# Nanobody variants against arsenate reductase

The target is arsenate reductase from Rhodobacterales: MVIYGLSTCSECRKAQKALEAEGRDVSFRDIRAEPLSEAELAEFITEFGDRLVDRSTNDYRALSAWQKASEVDAQIAAQPKVMARPVVRDGDRLYLGWDAAVQAALSDAPTR

Starting nanobody, numbered sequentially along the chain: DVQLVESGGGLVQPGGSLRLSCAASGFTISTNSVGWFRQAPGKEREFIGAILEGGEWAFYAISEKGRFTISRDNSKNTLYLQMNSLRPEDTAVYYCAKLKRDPESGNLYPDYWGQGTLVTVSS

In silico complex, binder last:
């Protein structure tokens, strides 16, 4: 399974530690160090749409007017810090964030 | 001295194609973020797409993916914009820009602009 986020993101680290503590084999992808591929970004946009950008952050507010008028993929490509995180890949499934619903979905997988 | 010189603009019919070129000097295109913008009459400059520093493929701001393709030729230090299926709404001055990343925020902003090349899509 893969966690996509930033190494400085506390939610991303919390998700990684929790999944590792459950015995999951977790890879961490820092999307600033290793940017998303065109295919990966398209896949995330298909799954999450506008939710993929976190407009509540200072990083989003710091975008220029022309960047804010741009599509989600261009915003994230130009400034990875605006992507909502973490994105968790478990096989062919994707999850966004680390709320109780996401945690429950990922914790139940081994018992099924 | 950083310079960007656009060329390849002109008059084209709806449904037609054009390839714009941007010859760069004073910096290496492959190790910098470079992109295309356009400005229609009476409108603000809008982002089309870019190739980021260290990246090998382009991102696009407009839902023109499949119509517009950005590429570069590192041996010629030149950026290209291939435009297909052109519409009257694509009429604008097209600008090439060198983008700089703010070291504090990490955000991109245009540092240097070319003079622009006019594209007119009309029957």
């Amino acid at each position: 399974m893969v966690i996509y986020g930033l190494s400085t993101c506390s939610e991303c680290r919390k998700a990684q530690k929790a999944l590792e503590a459950e015995g999951r084999d977790v890879s961490f992808r820092d999307i600033r160090a290793e940017p998303l591929s065109e295919a990966e970004l398209a896949e995330f946009i298909t799954e999450f749409g506008d939710r993929l950008v976190d407009r509540s952050t200072n990083d989003y507010r710091a975008l220029s007017a022309w960047q804010k008028a741009s599509e989600v993929d261009a915003q994230i490509a130009a400034q990875p810090k605006v992507m909502a995180r973490p994105v968790v890949r478990d096989g062919d499934r994707l999850y966004l964030g680390w709320d109780a619903a996401v945690q429950a979905a990922l914790s139940d997988a081994p018992t099924r | 001295d950083v310079q960007l010189v656009e060329s390849g603009g002109g008059l084209v019919q709806p449904g037609g194609s054009l390839r714009l070129s941007c010859a760069a000097s004073g910096f290496t295109i492959s190790t910098n973020s470079v992109g295309w913008f356009r400005q229609a009459p009476g409108k603000e400059r809008e982002f089309i797409g870019a190739i980021l520093e260290g990246g090998e493929w382009a991102f696009y701001a407009i839902s023109e993916k499949g119509r517009f393709t950005i590429s570069r030729d590192n041996s010629k230090n030149t950026l290209y914009l291939q435009m297909n299926s052109l519409r009257p709404e694509d009429t604008a001055v097209y600008y090439c820009a060198k983008l700089k990343r703010d070291p504090e925020s990490g955000n991109l902003y245009p540092d240097y602009w070319g003079q622009g090349t006019l594209v007119t899509v009309s029957s």

All structures and binding changes here are computed predictions, and none has been checked by experiment.

## 1. Asn107→Leu and Leu108→Phe

Problem: In the nanobody's CDR3, Asn107 hydrogen-bonds to target Gln67, and Leu108 rests against target Ala78. What happens when they become leucine and phenylalanine, respectively?

Solution: Predicted binding is weaker, so the starting design remains the reference. Neither new residue can be placed reliably, which leaves the loss unexplained by contacts.

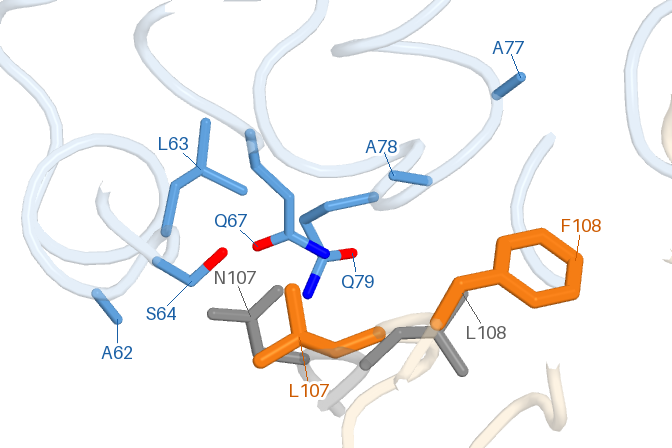
Asn107→Leu and Leu108→Phe, with old side chains in gray, new ones in orange, and target residues including Gln67, Ala78 and Gln79 in blue. In every panel, a dashed line is a polar contact in that particular model; the text goes by what most predictions agree on, which may be fewer bonds.

## 2. Gly55→Tyr

Problem: Gly55 in CDR2 has no side chain and makes no lasting contact with the target. How does tyrosine fare there?

Solution: The predicted gain is large, and this variant becomes the reference. Tyr55 lies against target Pro35 and Ala77. Elsewhere, binder Leu52, Phe59 and Ile62 pick up contacts with target Ala78, Asp73 and Ala69, respectively. The ring probably covers nonpolar surface that glycine cannot reach, helping its neighbors settle.

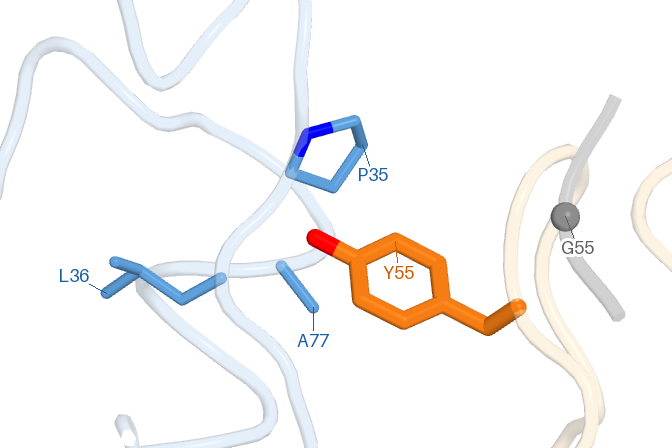
Gly55→Tyr beside target Pro35, Leu36 and Ala77.

## 3. Phe59→Ser

Problem: Phe59 in CDR2 touches target Leu41, Asp73, Ala74 and Ala77. What follows from a mutation to small, polar serine?

Solution: The variant ranks far lower than the reference, and Phe59 stays. Ser59 reaches only target Ala74, which likely leaves a largely hydrophobic helical patch poorly covered.

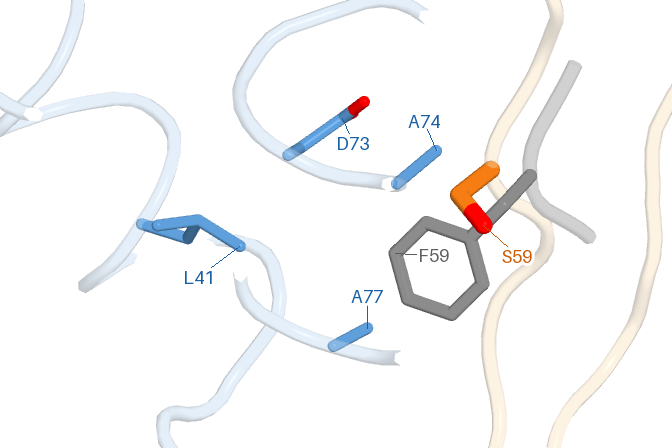
Phe59→Ser with target Leu41, Asp73, Ala74 and Ala77.

## 4. Tyr55→Leu

Problem: The ring of CDR2 Tyr55 spans target Pro35 and Ala77. How does leucine, hydrophobic but shorter, compare?

Solution: It brings a predicted loss and is set aside. Leu55 still meets target Pro35 but misses Ala77. Binder Leu52 also loses target Ala77 and Ala78, while binder Phe59 trades target Asp73 for Ala78. Hydrophobicity without sufficient reach seems to do only part of the job.

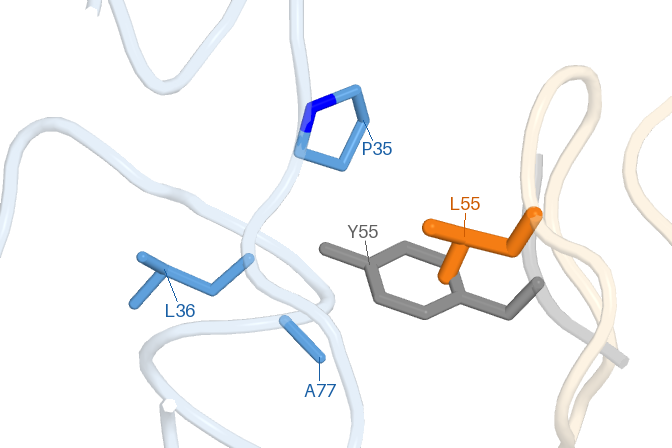
Tyr55→Leu near target Pro35, Leu36 and Ala77.

## 5. Tyr55→Asn

Problem: Suppose the same Tyr55, lying against target Pro35 and Ala77, becomes asparagine. What does a short amide do here?

Solution: Predicted binding is much weaker, and the reference keeps tyrosine. Asn55 finds no stable partner, and binder Leu52 parts from target Ala78. The main-chain hydrogen bonds from framework Tyr60 and Ile62 to target Glu71 and Ala69 also disappear. Asparagine apparently offers neither tyrosine's reach nor leucine's nonpolar surface.

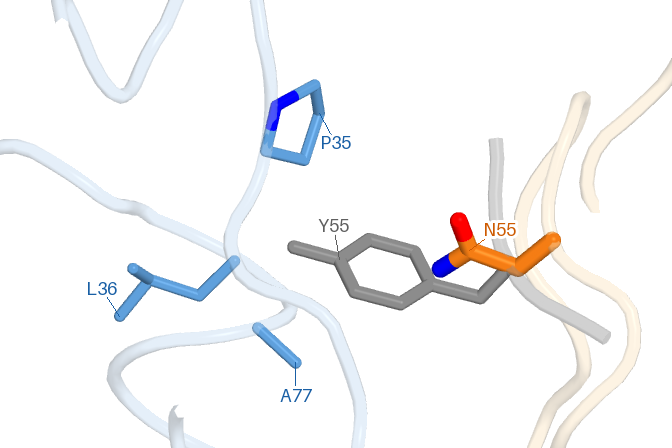
Tyr55→Asn with target Pro35, Leu36 and Ala77.

## 6. Gly54→Leu and Phe59→Tyr

Problem: In CDR2, Gly54 has no persistent target contact, while Phe59 covers target Leu41, Asp73, Ala74 and Ala77. What comes of leucine at 54 together with tyrosine at 59?

Solution: The pair is predicted to be severely damaging, and neither mutation is kept. Leu54 reaches target Pro35, but Tyr59 retains only target Ala74 and Ala77. Framework Tyr60 loses its backbone bond to target Glu71, and binder Ile62 its packing against target Ala69. The added hydroxyl may fit poorly, or the loop may need glycine's flexibility; this variant cannot separate the two.

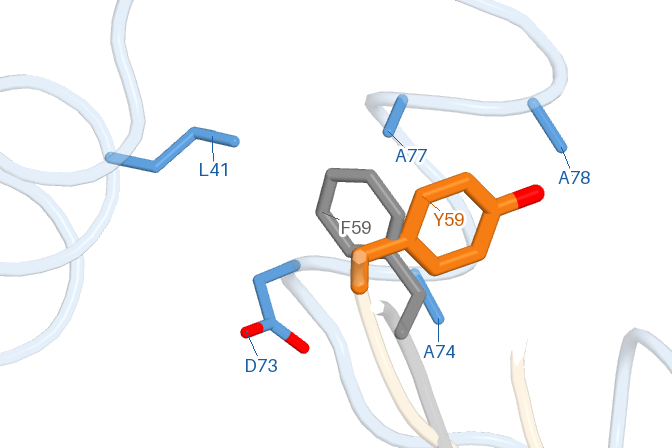
Phe59→Tyr among target Leu41, Asp73, Ala74, Ala77 and Ala78.

## 7. Phe59→Leu

Problem: Binder Phe59 presents a flat ring to target Leu41, Asp73, Ala74 and Ala77. What if it becomes aliphatic leucine?

Solution: This variant ranks lower, leaving the reference unchanged. Leu59 holds target Asp73 and Ala74 but gives up Leu41 and Ala77. Its chemistry suits the patch, yet it is probably too small to span it.

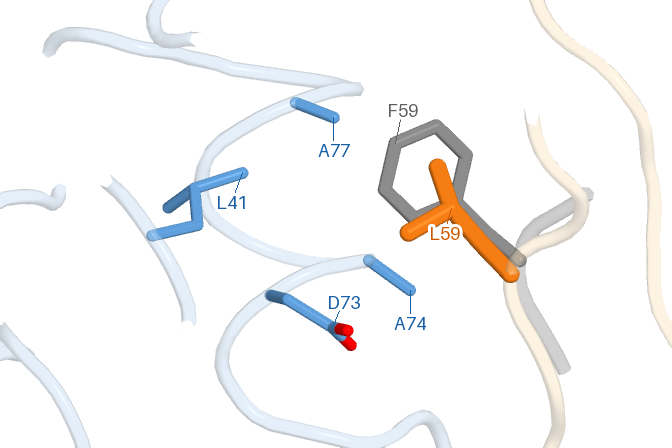
Phe59→Leu beside target Leu41, Asp73, Ala74 and Ala77.

## 8. Gly106→Met and Leu108→Asp

Problem: In CDR3, Gly106 grazes target Ala78 and Gln79, and Leu108 leans on that same alanine. How do methionine at 106 and aspartate at 108 perform together?

Solution: The result is a large predicted loss, so both are dropped. Met106 makes the same faint contacts as glycine. Asp108 leaves target Ala78, lies against Trp66 and forms backbone hydrogen bonds with target Trp66 and Gln67, while binder Asn107 loses a bond to target Gln79. A charge near nonpolar surface may cost more than the new bonds repay, though replacing glycine could also strain the loop.

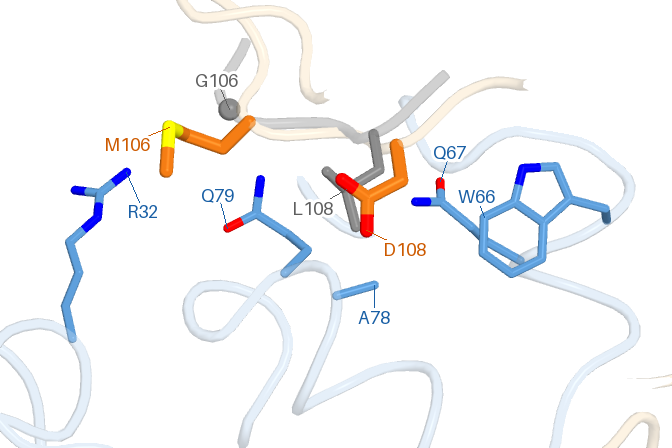
Gly106→Met and Leu108→Asp with target Arg32, Trp66, Gln67, Ala78 and Gln79.

## 9. Phe59→Ile

Problem: Isoleucine branches close to the backbone. How does it serve in place of binder Phe59, against target Leu41, Asp73, Ala74 and Ala77?

Solution: Predicted binding is weaker, and phenylalanine is retained. Ile59 touches only target Ala74. Binder Trp57 gains target Leu41, but the framework's backbone bonds to target Glu71 and Ala69 are lost. Taken together, the mutations at 59 suggest that the shape of a plain aromatic ring matters as well as its hydrophobicity.

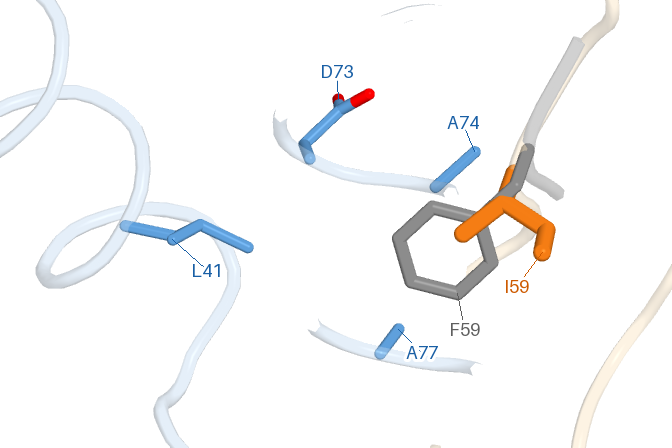
Phe59→Ile near target Leu41, Asp73, Ala74 and Ala77.

## 10. Ser105→Asn

Problem: Ser105 in CDR3 hydrogen-bonds through its backbone to target Gln79. What does asparagine change?

Solution: The ranking is essentially unchanged, and the reference keeps serine. Asn105 makes the same bond, which presumably depends little on the side chain.

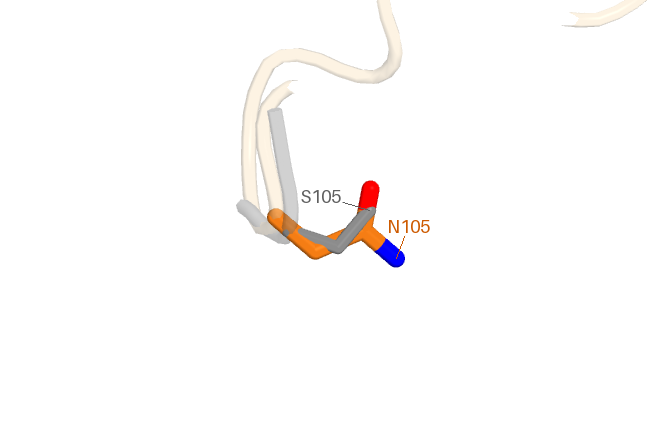
Ser105→Asn, with no target residue near enough to be drawn.

## 11. Leu52→Phe

Problem: Leu52 in CDR2 sits against target Ala77 and Ala78. What is the effect of the larger phenylalanine?

Solution: The mutation is predicted to be advantageous and joins Tyr55 in the reference. Phe52 keeps both contacts and extends to target Ala74. The small alanine side chains likely leave a shallow helix face that a broad ring covers well.

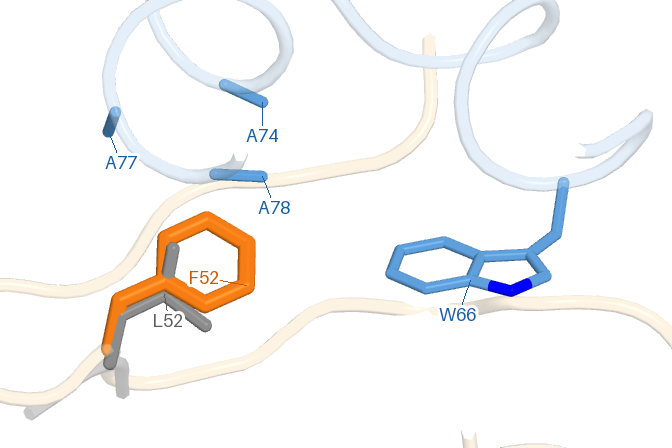
Leu52→Phe with target Trp66, Ala74, Ala77 and Ala78.

## 12. Arg101→Asn and Asn107→Arg

Problem: In the reference's CDR3, Arg101 hydrogen-bonds to the backbone of target Ala78, and Asn107 to target Gln79 and the backbone of Ala62. What if the two binder residues swap identities?

Solution: The swap ranks lower and is not carried forward. Asn101 only brushes target Ala78, while Arg107 rests on target Ser64 without the former bonds. Losing these polar links plausibly explains the result, but this variant alone cannot assign it to either mutation.

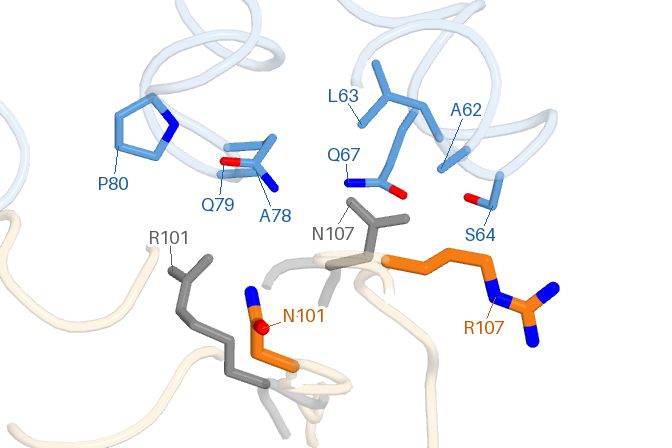
Arg101→Asn and Asn107→Arg near target residues including Ala62, Ser64, Ala78 and Gln79.

## 13. Trp57→Arg and Pro110→Ile

Problem: Trp57 in CDR2 lies against target Ser37 and Glu38, and Pro110 in CDR3 skims target Trp66. Where do arginine at 57 and isoleucine at 110 take the design?

Solution: Predicted binding is stronger, and both mutations enter the reference. Arg57 forms a salt bridge with target Asp73, while Ile110 remains marginal at target Trp66. Binder Tyr55 leaves target Pro35 to meet Glu38 and hydrogen-bond to the backbone of Leu36, and the backbone of binder Glu56 bonds to target Glu38. A positive charge beside acidic residues is a plausible reason, although neither mutation is tested alone.

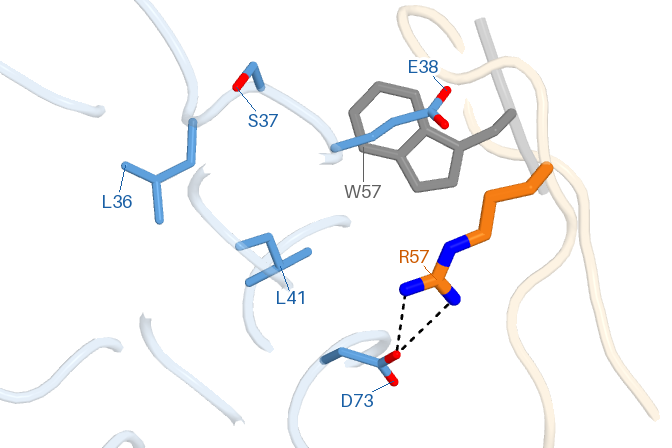
Trp57→Arg with target Leu36, Ser37, Glu38, Leu41 and Asp73.

## 14. Tyr55→Arg

Problem: Binder Tyr55 now bonds to the backbone of target Leu36 and touches Glu38 and Ala77. How does arginine compare in this setting?

Solution: It ranks about level, so tyrosine stays. Arg55 keeps the bond to target Leu36, and both it and binder Arg57 form salt bridges with target Glu38. The contact with target Ala77 is lost, as is binder Glu56's bond to target Glu38. These changes may cancel out, suggesting that a long side chain able to hydrogen-bond can stand in for the ring.

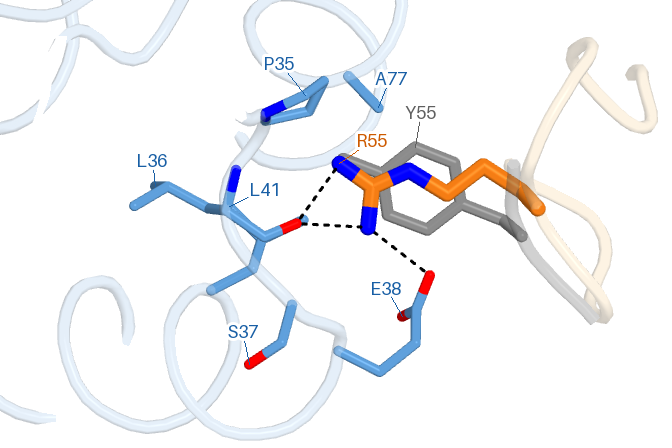
Tyr55→Arg beside target residues including Leu36, Glu38 and Ala77.

## 15. Glu104→Ile

Problem: Glu104 in CDR3 makes a backbone hydrogen bond to target Arg32. What happens when nonpolar isoleucine replaces this acidic residue?

Solution: Predicted binding hardly moves, and the reference stands. Ile104 preserves the bond, so the negative charge appears to contribute little despite the nearby arginine.

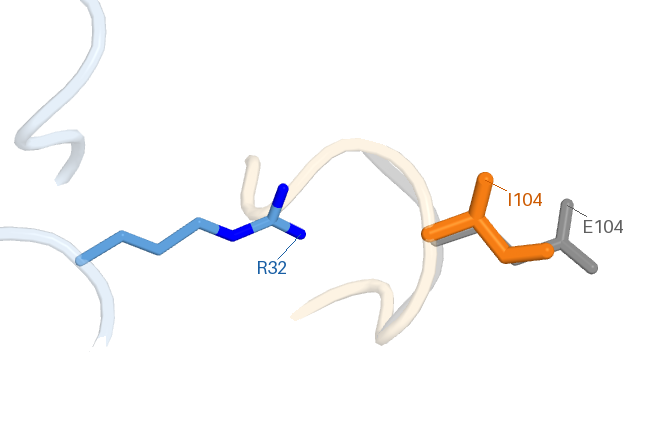
Glu104→Ile next to target Arg32.

## 16. Pro103→Asn

Problem: Pro103 in CDR3 also bonds through its backbone to target Arg32. What does the more flexible asparagine do?

Solution: The mutation is predicted to be tolerated, with no clear gain, and proline stays. Asn103 maintains the bond, suggesting that the loop can present its backbone without proline's rigidity.

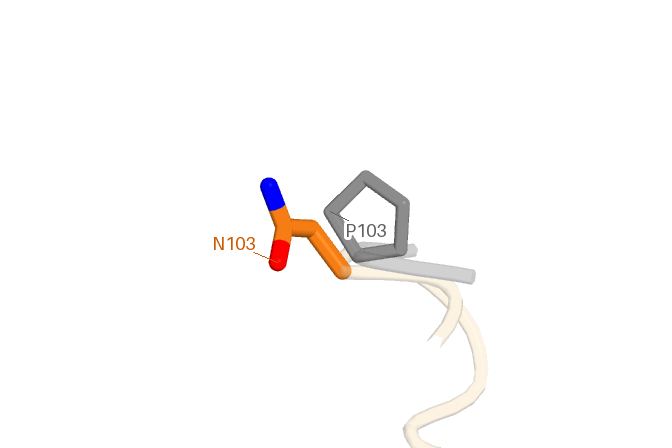
Pro103→Asn, with no target residue close enough to appear.

## 17. Arg101→Asn

Problem: CDR3 Arg101 hydrogen-bonds to the backbone of target Ala78. How does asparagine fare there when binder Asn107 is left in place?

Solution: The variant ranks about the same and does not replace the reference. Asn101 makes the same bond, although binder Leu99 loses contact with target Trp66. Hydrogen bonding seems to matter more than charge here. This points toward Asn107→Arg, alone or in combination, as the cause of the loss in variant 12, though the reference has since changed.

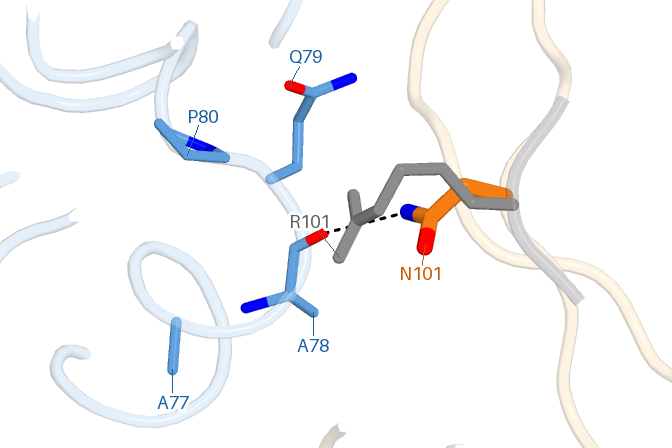
Arg101→Asn with target Ala77, Ala78, Gln79 and Pro80.

## What the predictions favor

The best design is variant 13, which carries Leu52→Phe, Gly55→Tyr, Trp57→Arg and Pro110→Ile. It ranks far higher than the start, and its interface is predicted with confidence.

Its sequence is: DVQLVESGGGLVQPGGSLRLSCAASGFTISTNSVGWFRQAPGKEREFIGAIFEGYERAFYAISEKGRFTISRDNSKNTLYLQMNSLRPEDTAVYYCAKLKRDPESGNLYIDYWGQGTLVTVSS

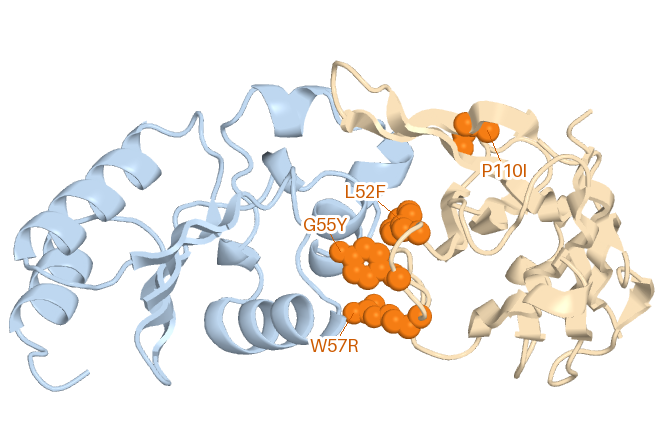
The whole final complex, with the target in pale blue, the binder in pale orange and side chains that differ from the start as orange spheres.

The predictions favor broad nonpolar rings over the target's helical Ala74, Ala77 and Ala78, supplied by binder Phe52 and Phe59, with the latter also reaching target Leu41. Beside that patch, they favor a long, hydrogen-bonding side chain at binder position 55, either tyrosine or arginine. Binder Arg57 complements target Asp73, though its predicted benefit is seen only together with Ile110.

The framework contributes too: Phe37 and Phe47 lie against target Trp66, and the backbones of Tyr60 and Ile62 pair with target Glu71 and Ala69. In CDR3, the predictions favor a hydrogen-bond donor at 101 and, on the evidence of paired mutations only, keeping Asn107 and Leu108. Binder positions 103 to 105 interact through their backbones, and each tolerates the substitution tried.

The predictions disfavor glycine or shorter side chains than tyrosine at binder position 55, and small or aliphatic ones at 59. Tyrosine at 59, aspartate at 108 and bulky replacements for Gly54 or Gly106 also call for caution, although each appears only as part of a pair with a large predicted loss.